Editing a nanobody against PTS glucose transporter subunit IIA

The target was PTS glucose transporter subunit IIA from Erysipelotrichales: MFKFLKNKSKKKILAPSEGYLMDLKSSKDELFSQKTLGDGFYIKMSDDKVYSPINGVVVSVFPTNHAFCIKGHNGEEIMVHIGVDTNLLNNGVIESKFKKGDEISEGDLLAEINLEEFKRLRIDAEVYVFILNNLEIDKDYRNDKSYVYDGDCILEMKE

The starting nanobody, numbered sequentially along its chain, was: QVQLQESGGGLVQPGGSLRLSCAASGDTSGLLLMGWYRQSPGKQRELVATIFALGATRHVYSVKGRFTISRENAKNAWYLQMNSLKPEDTGVYYCHAADFNLKQSWGQGTQVTVSS

Computed backbone of the complex, before any changes:
């Protein structure tokens, strides 16, 4: 096998958290459920940690750290979006060490959420992954309402 | 709040081209995405194309290769170049934007009619 054909994660999109994987259709946000931001999935989080689903560069960090755009080295452009009703978030509820321009590896701790504050604000602890550009899915491992662990492969993208 | 105004609709023969423009005014500093929707007679409004503030674009399958969304950052404007138009492309086209909190803004619509 040539080393160029043996790449464990260059086209993969991993689960960013532990929890129940959900089809976008089930989202209460209309933009998300109608795939206005693209195809993808979300997870009803069982934990307070969000990990990067790809290798790449952080190209945008939204106010209050509720969303991150990551440009993968193979042309993937994705958004990781934490929660719905984000206008209710205060600073410090979602914490991250990552800033625009930072390199990030799959499985790096992207963000931590304060679950008690999410509960107090009545914001569901959900993390969304959107594919922002017209990349096609090669292998689709999405299984609606299945339990997944952070780092599980959910999608493999075509080049 | 952002205000959106479409222009460029009209009547065109099958195979022809049109270019739609959307001008945005008001507070445009927090826009996440800009796009176009259309509503065909008797149908629900549907997404046509999206361009993100970061430059990524998406087009629905039915228009991919025929329509191209683009943006002019300095003018707070985005465009839909529509080529190889078909009668099924007939409808009202709405420009659309959402900010980073997903607050949506809509234009009033511009009619596109592809004669059959």
């Amino acid at each position: 096998m040539f080393k160029f054909l043996k790449n464990k994660s260059k086209k993969k999109i991993l689960a960013p958290s532990e929890g129940y994987l959900m089809d976008l259709k089930s989202s209460k946000d209309e933009l998300f459920s109608q795939k206005t931001l693209g195809d993808g999935f979300y997870i009803k989080m069982s934990d307070d940690k969000v990990y990067s689903p790809i290798n790449g560069v952080v190209v945008s960090v939204f106010p209050t750290n509720h969303a991150f755009c990551i440009k993968g080295h193979n042309g993937e452009e994705i958004m990781v979006h934490i929660g719905v009703d984000t206008n209710l978030l205060n600073n410090g509820v979602i914490e991250s060490k990552f800033k625009k321009g930072d390199e990030i590896s799959e499985g790096d701790l992207l963000a931590e959420i304060n679950l008690e504050e999410f509960k107090r604000l009545r914001i569901d602890a959900e993390v969304y992954v959107f594919i922002l550009n017209n990349l096609e899915i090669d292998k689709d491992y999405r299984n609606d309402k299945s339990y997944v662990y952070d780092g599980d492969c959910i999608l493999e993208m075509k080049e | 709040q952002v205000q959106l105004q479409e222009s460029g609709g009209g009547l065109v023969q099958p195979g022809g081209s049109l270019r739609l423009s959307c001008a945005a005014s008001g507070d445009t500093s927090g826009l996440l995405l800009m796009g176009w929707y259309r509503q065909s007679p008797g149908k629900q409004r549907e997404l046509v194309a999206t361009i993100f503030a970061l430059g990524a674009t998406r087009h629905v399958y039915s228009v991919k290769g025929r329509f191209t969304i683009s943006r002019e950052n300095a003018k707070n404007a985005w465009y839909l170049q529509m080529n190889s138009l078909k009668p099924e492309d007939t409808g009202v086209y709405y420009c659309h934007a959402a900010d980073f909190n997903l607050k949506q803004s809509w234009g009033q619509g511009t009619q596109v009619t592809v004669s059959s």

All structures and binding outcomes here are predictions from modelled interfaces, not measurements.

1. Predicted affinity for the A53→D/T57→K mutant went up. Both positions lay in the binder's CDR2. Before and after, residue 53 had no steady contact and residue 57 only grazed target L132, N133 and N134. Binder A56 and K64 newly reached target E77 and N134, respectively, so the benefit may have been indirect. Both edits were kept.

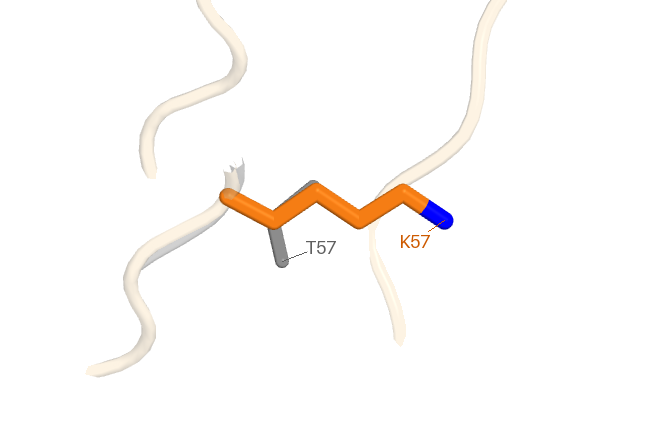
T57→K, with the old side chain gray and the new one orange; target residues, blue in other close-ups, are too distant to appear. Here and below, any dashes link polar atoms that lie close in one sampled model; the description keeps to bonds found in a majority of the models.

2. For R58→P/F100→Y, the affinity prediction was far poorer than for the best design so far. In CDR2, R58 had hydrogen-bonded to the target's K35 backbone and lain against G38 and L132 to N134; proline held none of this. In CDR3, Y100 still met target F62 and added a backbone hydrogen bond to H66. The lost arginine was the likelier cause, though the pair did not isolate it.

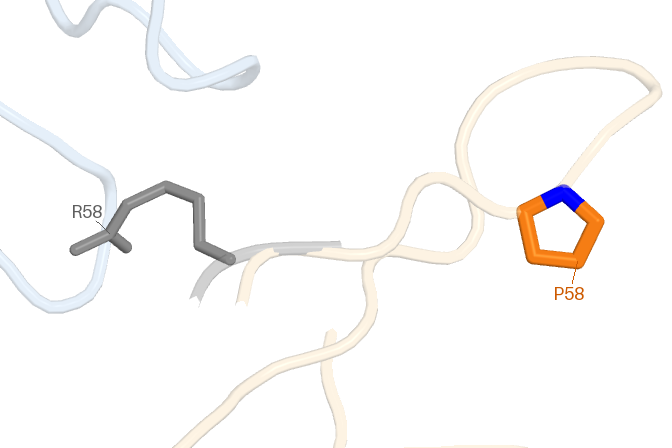
R58→P, with the old binder laid onto the new pose and no target residue near enough to draw.

3. R58→K/L102→Y made the nanobody a much weaker predicted binder. Lysine kept the charge and much of the packing, but hydrogen-bonded to the backbone of target I131 and N133 instead of K35. In CDR3, Y102 stayed on target L31 but traded F32 for packing and a hydrogen bond with H81. Either edit could have been responsible.

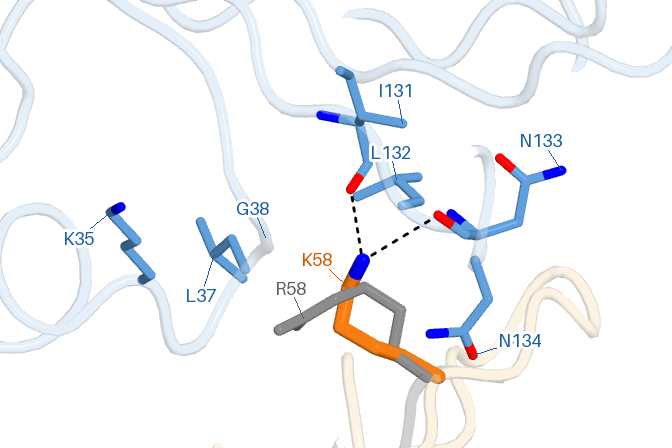
R58→K beside target K35, G38 and I131 to N134.

4. Carrying R58→A alone, the binder was expected to attach far less firmly. The model could no longer place it with confidence. Arginine had bridged the target loops around K35 and L132, which a methyl group cannot do, and I took that bridge to be an anchor for the whole interface.

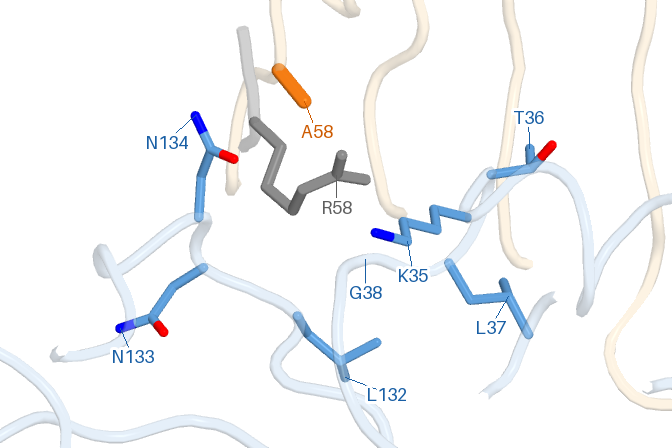
R58→A with target K35 to G38 and L132 to N134.

5. The modelled complex with L32→I/F52→I was about as tight as that of the best design so far. In CDR1, I32 kept target F62 but lost M79; in CDR2, I52 kept L37 but lost L132. The pose shifted, giving binder L33 a contact with target L31, and binder L54 contacts with F62 and the S60 backbone. These may have offset the losses. Neither edit was kept.

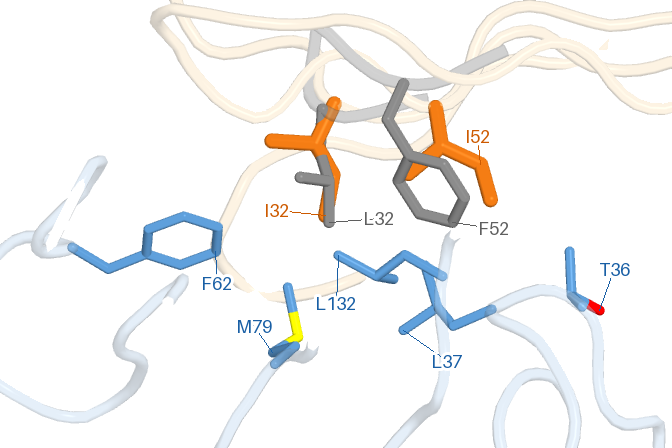
L32→I/F52→I among target T36, L37, F62, M79 and L132.

6. Predicted affinity fell sharply with R58→V. As with alanine, no reliable pose emerged. Valine offers some nonpolar bulk but neither arginine's reach nor its hydrogen-bond donors, and apparently could not tie the two target loops together.

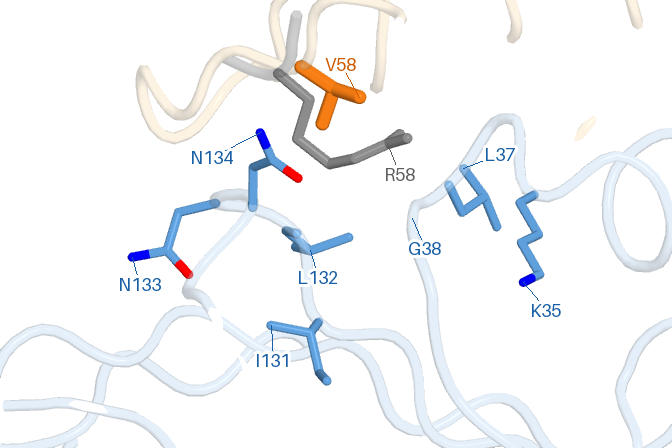
R58→V near target K35, L37, G38 and I131 to N134.

7. For F52→S, the computed affinity was severely compromised. The phenyl ring had rested on target L37 and L132, whereas serine made no lasting contact. A small polar side chain presumably left those leucines poorly covered, and a new contact between binder L54 and target V59 did not make up for it.

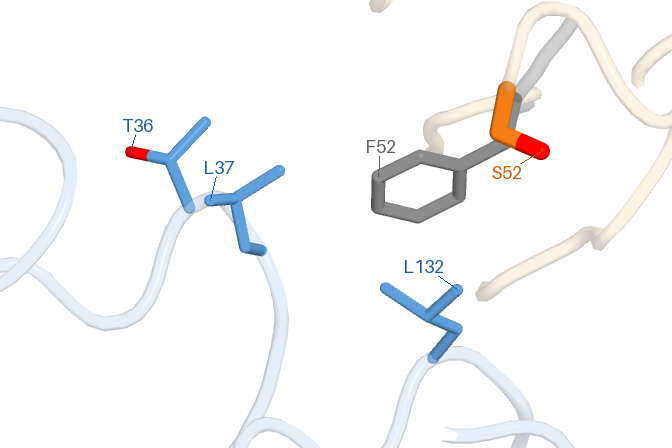
F52→S with target T36, L37 and L132.

8. L102→S rendered the binder less potent in the prediction. Leucine had packed against L31 and F32 on a target helix. Serine kept L31 and hydrogen-bonded to target D29, but lost F32. The polar bond seemed a poor exchange for nonpolar cover on this greasy patch.

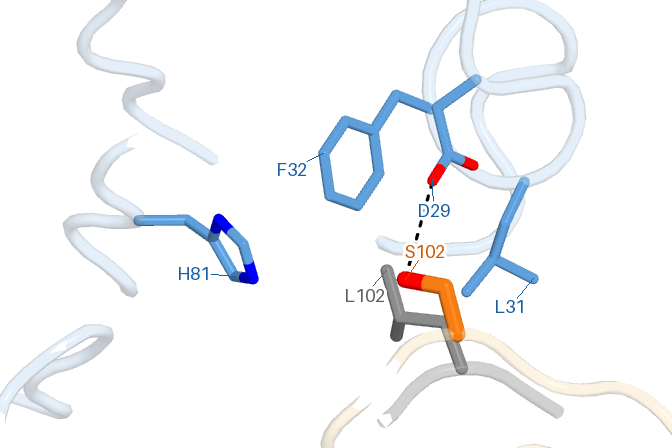
L102→S beside target D29, L31, F32 and H81.

9. With F52→K/L102→I, the binder was expected to hold on less firmly. Lysine still lay across target L37 and L132 and added a hydrogen bond to the L132 backbone, while I102 retained L31 and F32. Elsewhere contacts came and went, the losses including the hydrogen bond from binder Y37 to target T36. Keeping the same neighbours was evidently not enough, but I could not blame either edit alone.

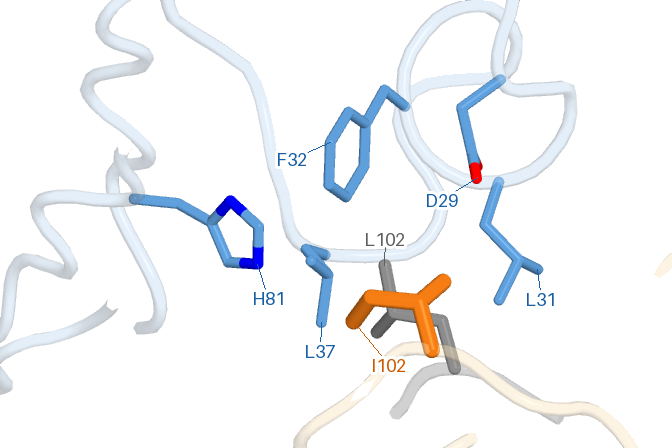
L102→I with target D29, L31, F32, L37 and H81.

10. The L54→S mutant formed a tighter modelled complex than the best design so far. This CDR2 leucine had touched target S60 and C69 on adjacent stretches of strand, and serine touched only C69. In CDR3, however, F100 gained target P63 and N101 hydrogen-bonded to T86. Removing leucine may have let the binder seat differently, since the local contacts did not explain the gain. The edit was carried forward.

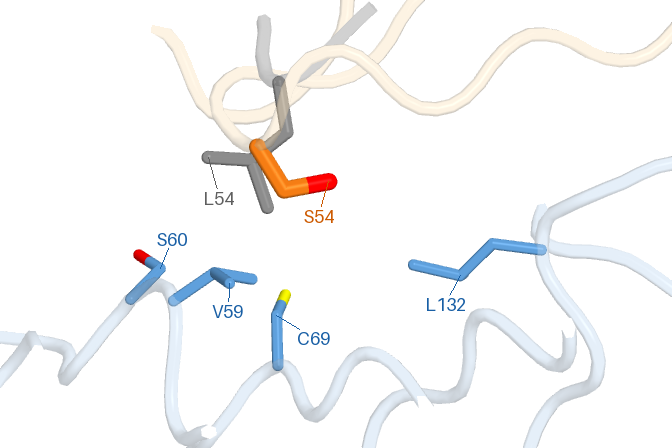
L54→S against target V59, S60, C69 and L132.

11. Predicted affinity rose with S54→V/A98→V. Valine 54 added target V59 to C69, a reasonable nonpolar match, while residue 98 in CDR3 only brushed target L31, as before. The gain came even though binder F100 lost target P63 and its H66 hydrogen bond, and N101 lost its bond to T86. Both edits were kept, with their shares unresolved.

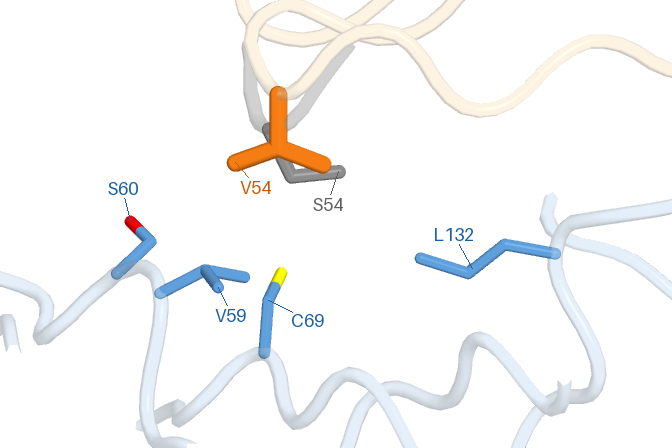
S54→V against target V59, S60, C69 and L132.

12. For the reversion K57→T, computed affinity was essentially unaltered. Either side chain only skimmed target L132 to N134, and a new hydrogen bond from binder R58 to the L132 backbone brought no clear benefit. Lysine stayed, though it looked dispensable in this background.

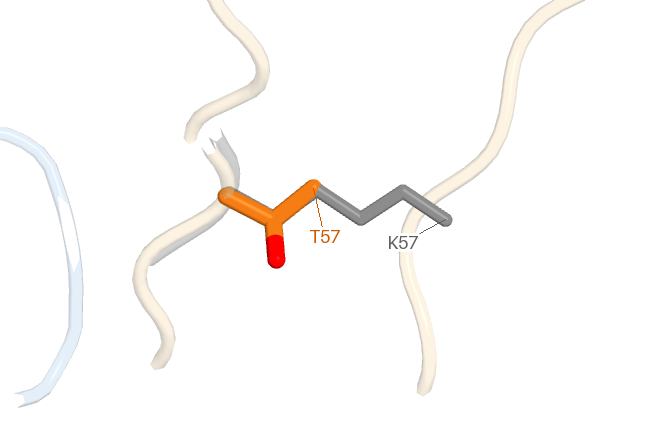
K57→T, with no target residue close enough to draw.

13. F52→I, this time alone, made the nanobody a far weaker predicted binder. Isoleucine kept target L132 but lost L37, and extra packing by binder R58 and V98 did not compensate. The shorter, branched side chain apparently could not span both leucines. Its tolerance in mutant 5 had come with a second edit, a different background and a shifted pose.

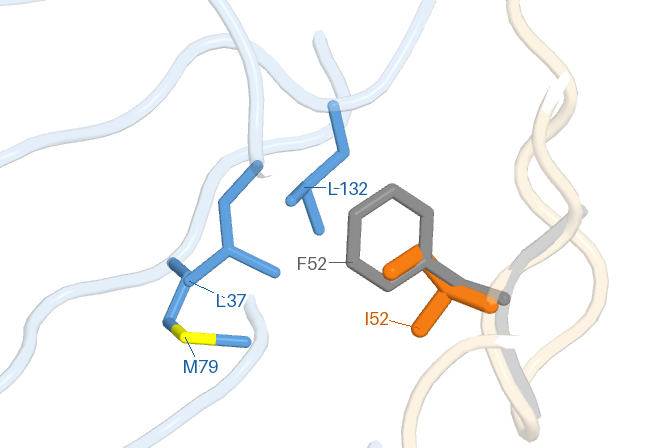
F52→I among target L37, M79 and L132.

14. Carrying L102→F, the binder was expected to attach about as firmly as the best design so far. The ring stayed on target L31 and exchanged F32 for H81. Unlike serine, it preserved a large nonpolar surface, which probably explained the even trade. Leucine was retained.

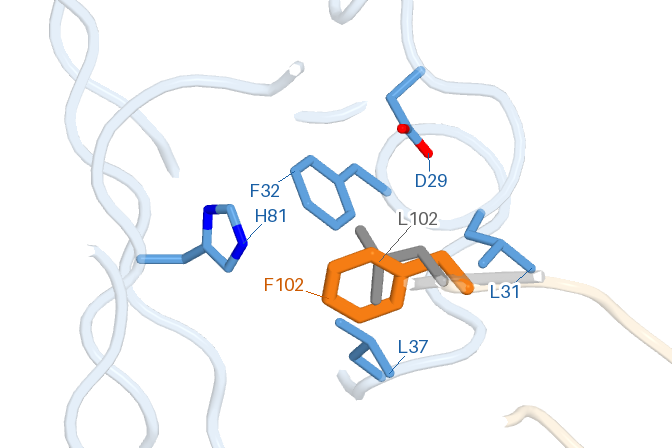
L102→F beside target L31, F32 and H81.

15. The modelled V54→Q/K57→Q complex was roughly as tight as that of the best design so far. Glutamine 54 packed on target V59 and C69 as valine had, suggesting that this site could accept a polar residue. Q57 made a backbone-to-backbone hydrogen bond with target N134, a bond that needs no particular side chain. Neither edit was adopted.

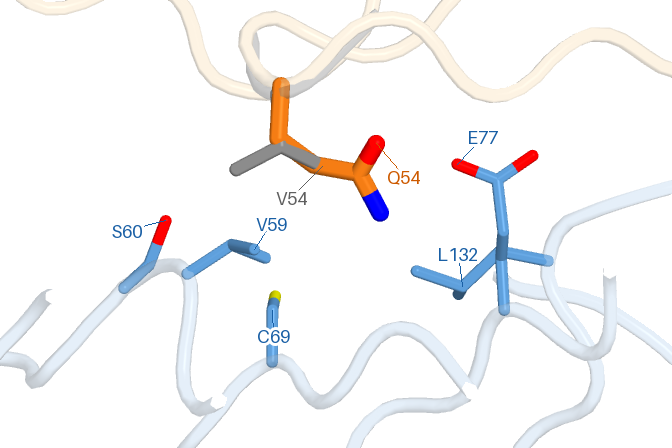
V54→Q with target V59, S60, C69, E77 and L132.

16. Predicted affinity for F52→M/R58→K dropped steeply. Methionine held target L132 but lost L37, echoing mutant 13. Lysine kept arginine's contacts with target N133 and N134, and added L132 and a hydrogen bond to the I131 backbone. The effects were not separable, but a flexible hydrophobe and a conserved charge together did not replace the original pair.

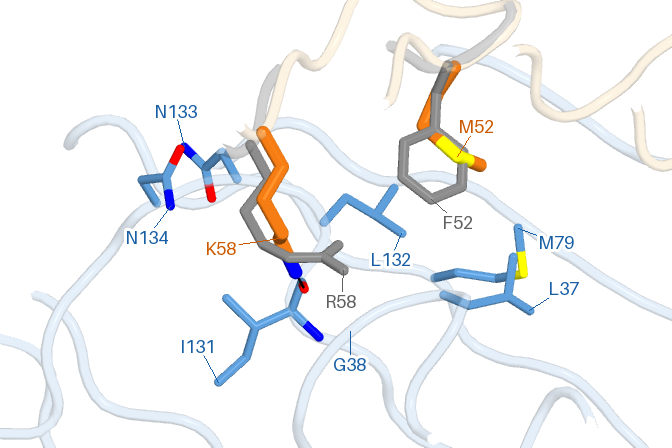
F52→M/R58→K among target L37, G38, M79 and I131 to N134.

17. For V54→F/F100→Y, the affinity prediction was little changed. F54 added target S60 and L132 to V59 and C69, and Y100 kept F62 while hydrogen-bonding to S60. Meanwhile binder L32 lost target M79 and A56 lost L132, so the larger residues may simply have redistributed the packing. The pair was not kept, but it supported blaming proline in mutant 2.

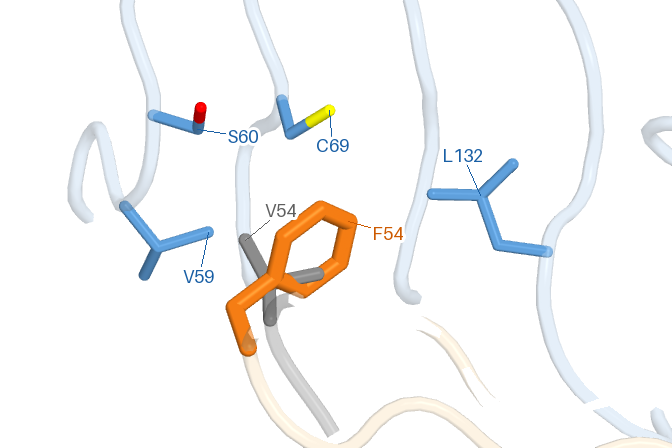
V54→F against target V59, S60, C69 and L132.

18. L32→K rendered the binder more potent in the prediction. Lysine kept target F62, plausibly through its aliphatic stem, and gave up M79. Binder F52 took over M79, and R58 gained target G38 and L132. No salt bridge appeared, so I read the gain as better seating of those two residues. The edit was kept.

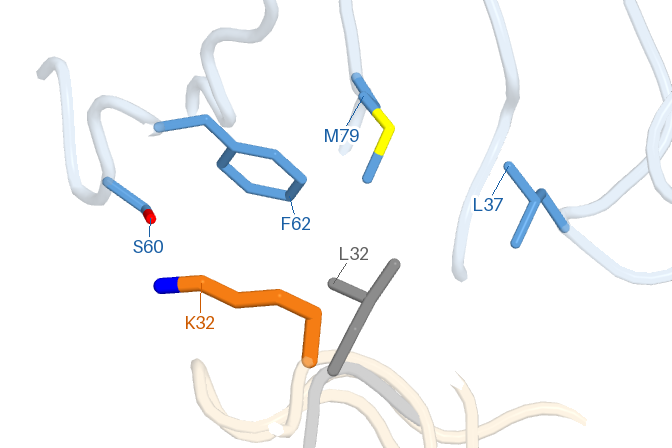
L32→K with target L37, S60, F62 and M79.

Mutant 18 was the best design overall, carrying L32→K/A53→D/L54→V/T57→K/A98→V. It had a confidently modelled interface and far better predicted binding than the start.

Its sequence was: QVQLQESGGGLVQPGGSLRLSCAASGDTSGLKLMGWYRQSPGKQRELVATIFDVGAKRHVYSVKGRFTISRENAKNAWYLQMNSLKPEDTGVYYCHAVDFNLKQSWGQGTQVTVSS

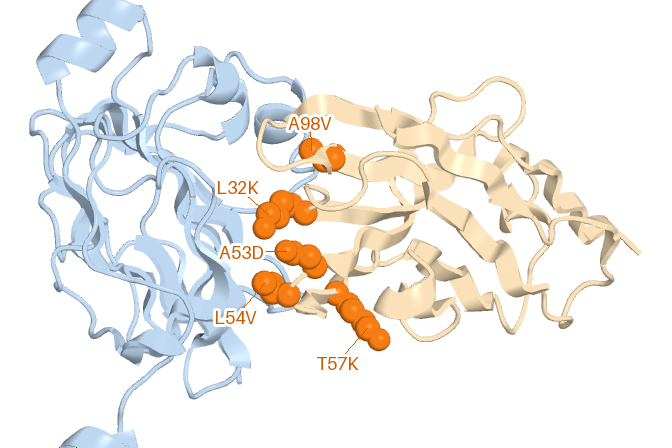
The final complex, target pale blue and binder pale orange, with side chains that differ from the start as orange spheres.

The predictions favored two CDR2 anchors above all: arginine at 58, linking the backbone of target K35 and T36 to the L132 to N134 loop, and phenylalanine at 52, covering target L37, M79 and L132. In CDR3 they favored a large hydrophobe at 102, leucine or phenylalanine, against target L31. An aromatic residue at 100 sat on target F62, and the unedited N101 hydrogen-bonded to T86 in the final model.

Around these, lysine was preferred to leucine at binder position 32, beside target F62. Position 54, facing target V59 and C69, was permissive: serine beat leucine, and valine, glutamine and phenylalanine performed alike, though each came with a second edit. Position 57 showed little preference, and the edits at 53 and 98 were never isolated.

The changes to avoid, on these predictions, were shortening R58 or putting serine at 52 or 102. Even conservative replacements of the anchors were risky, and extra hydrogen bonds did not reliably make up for lost packing.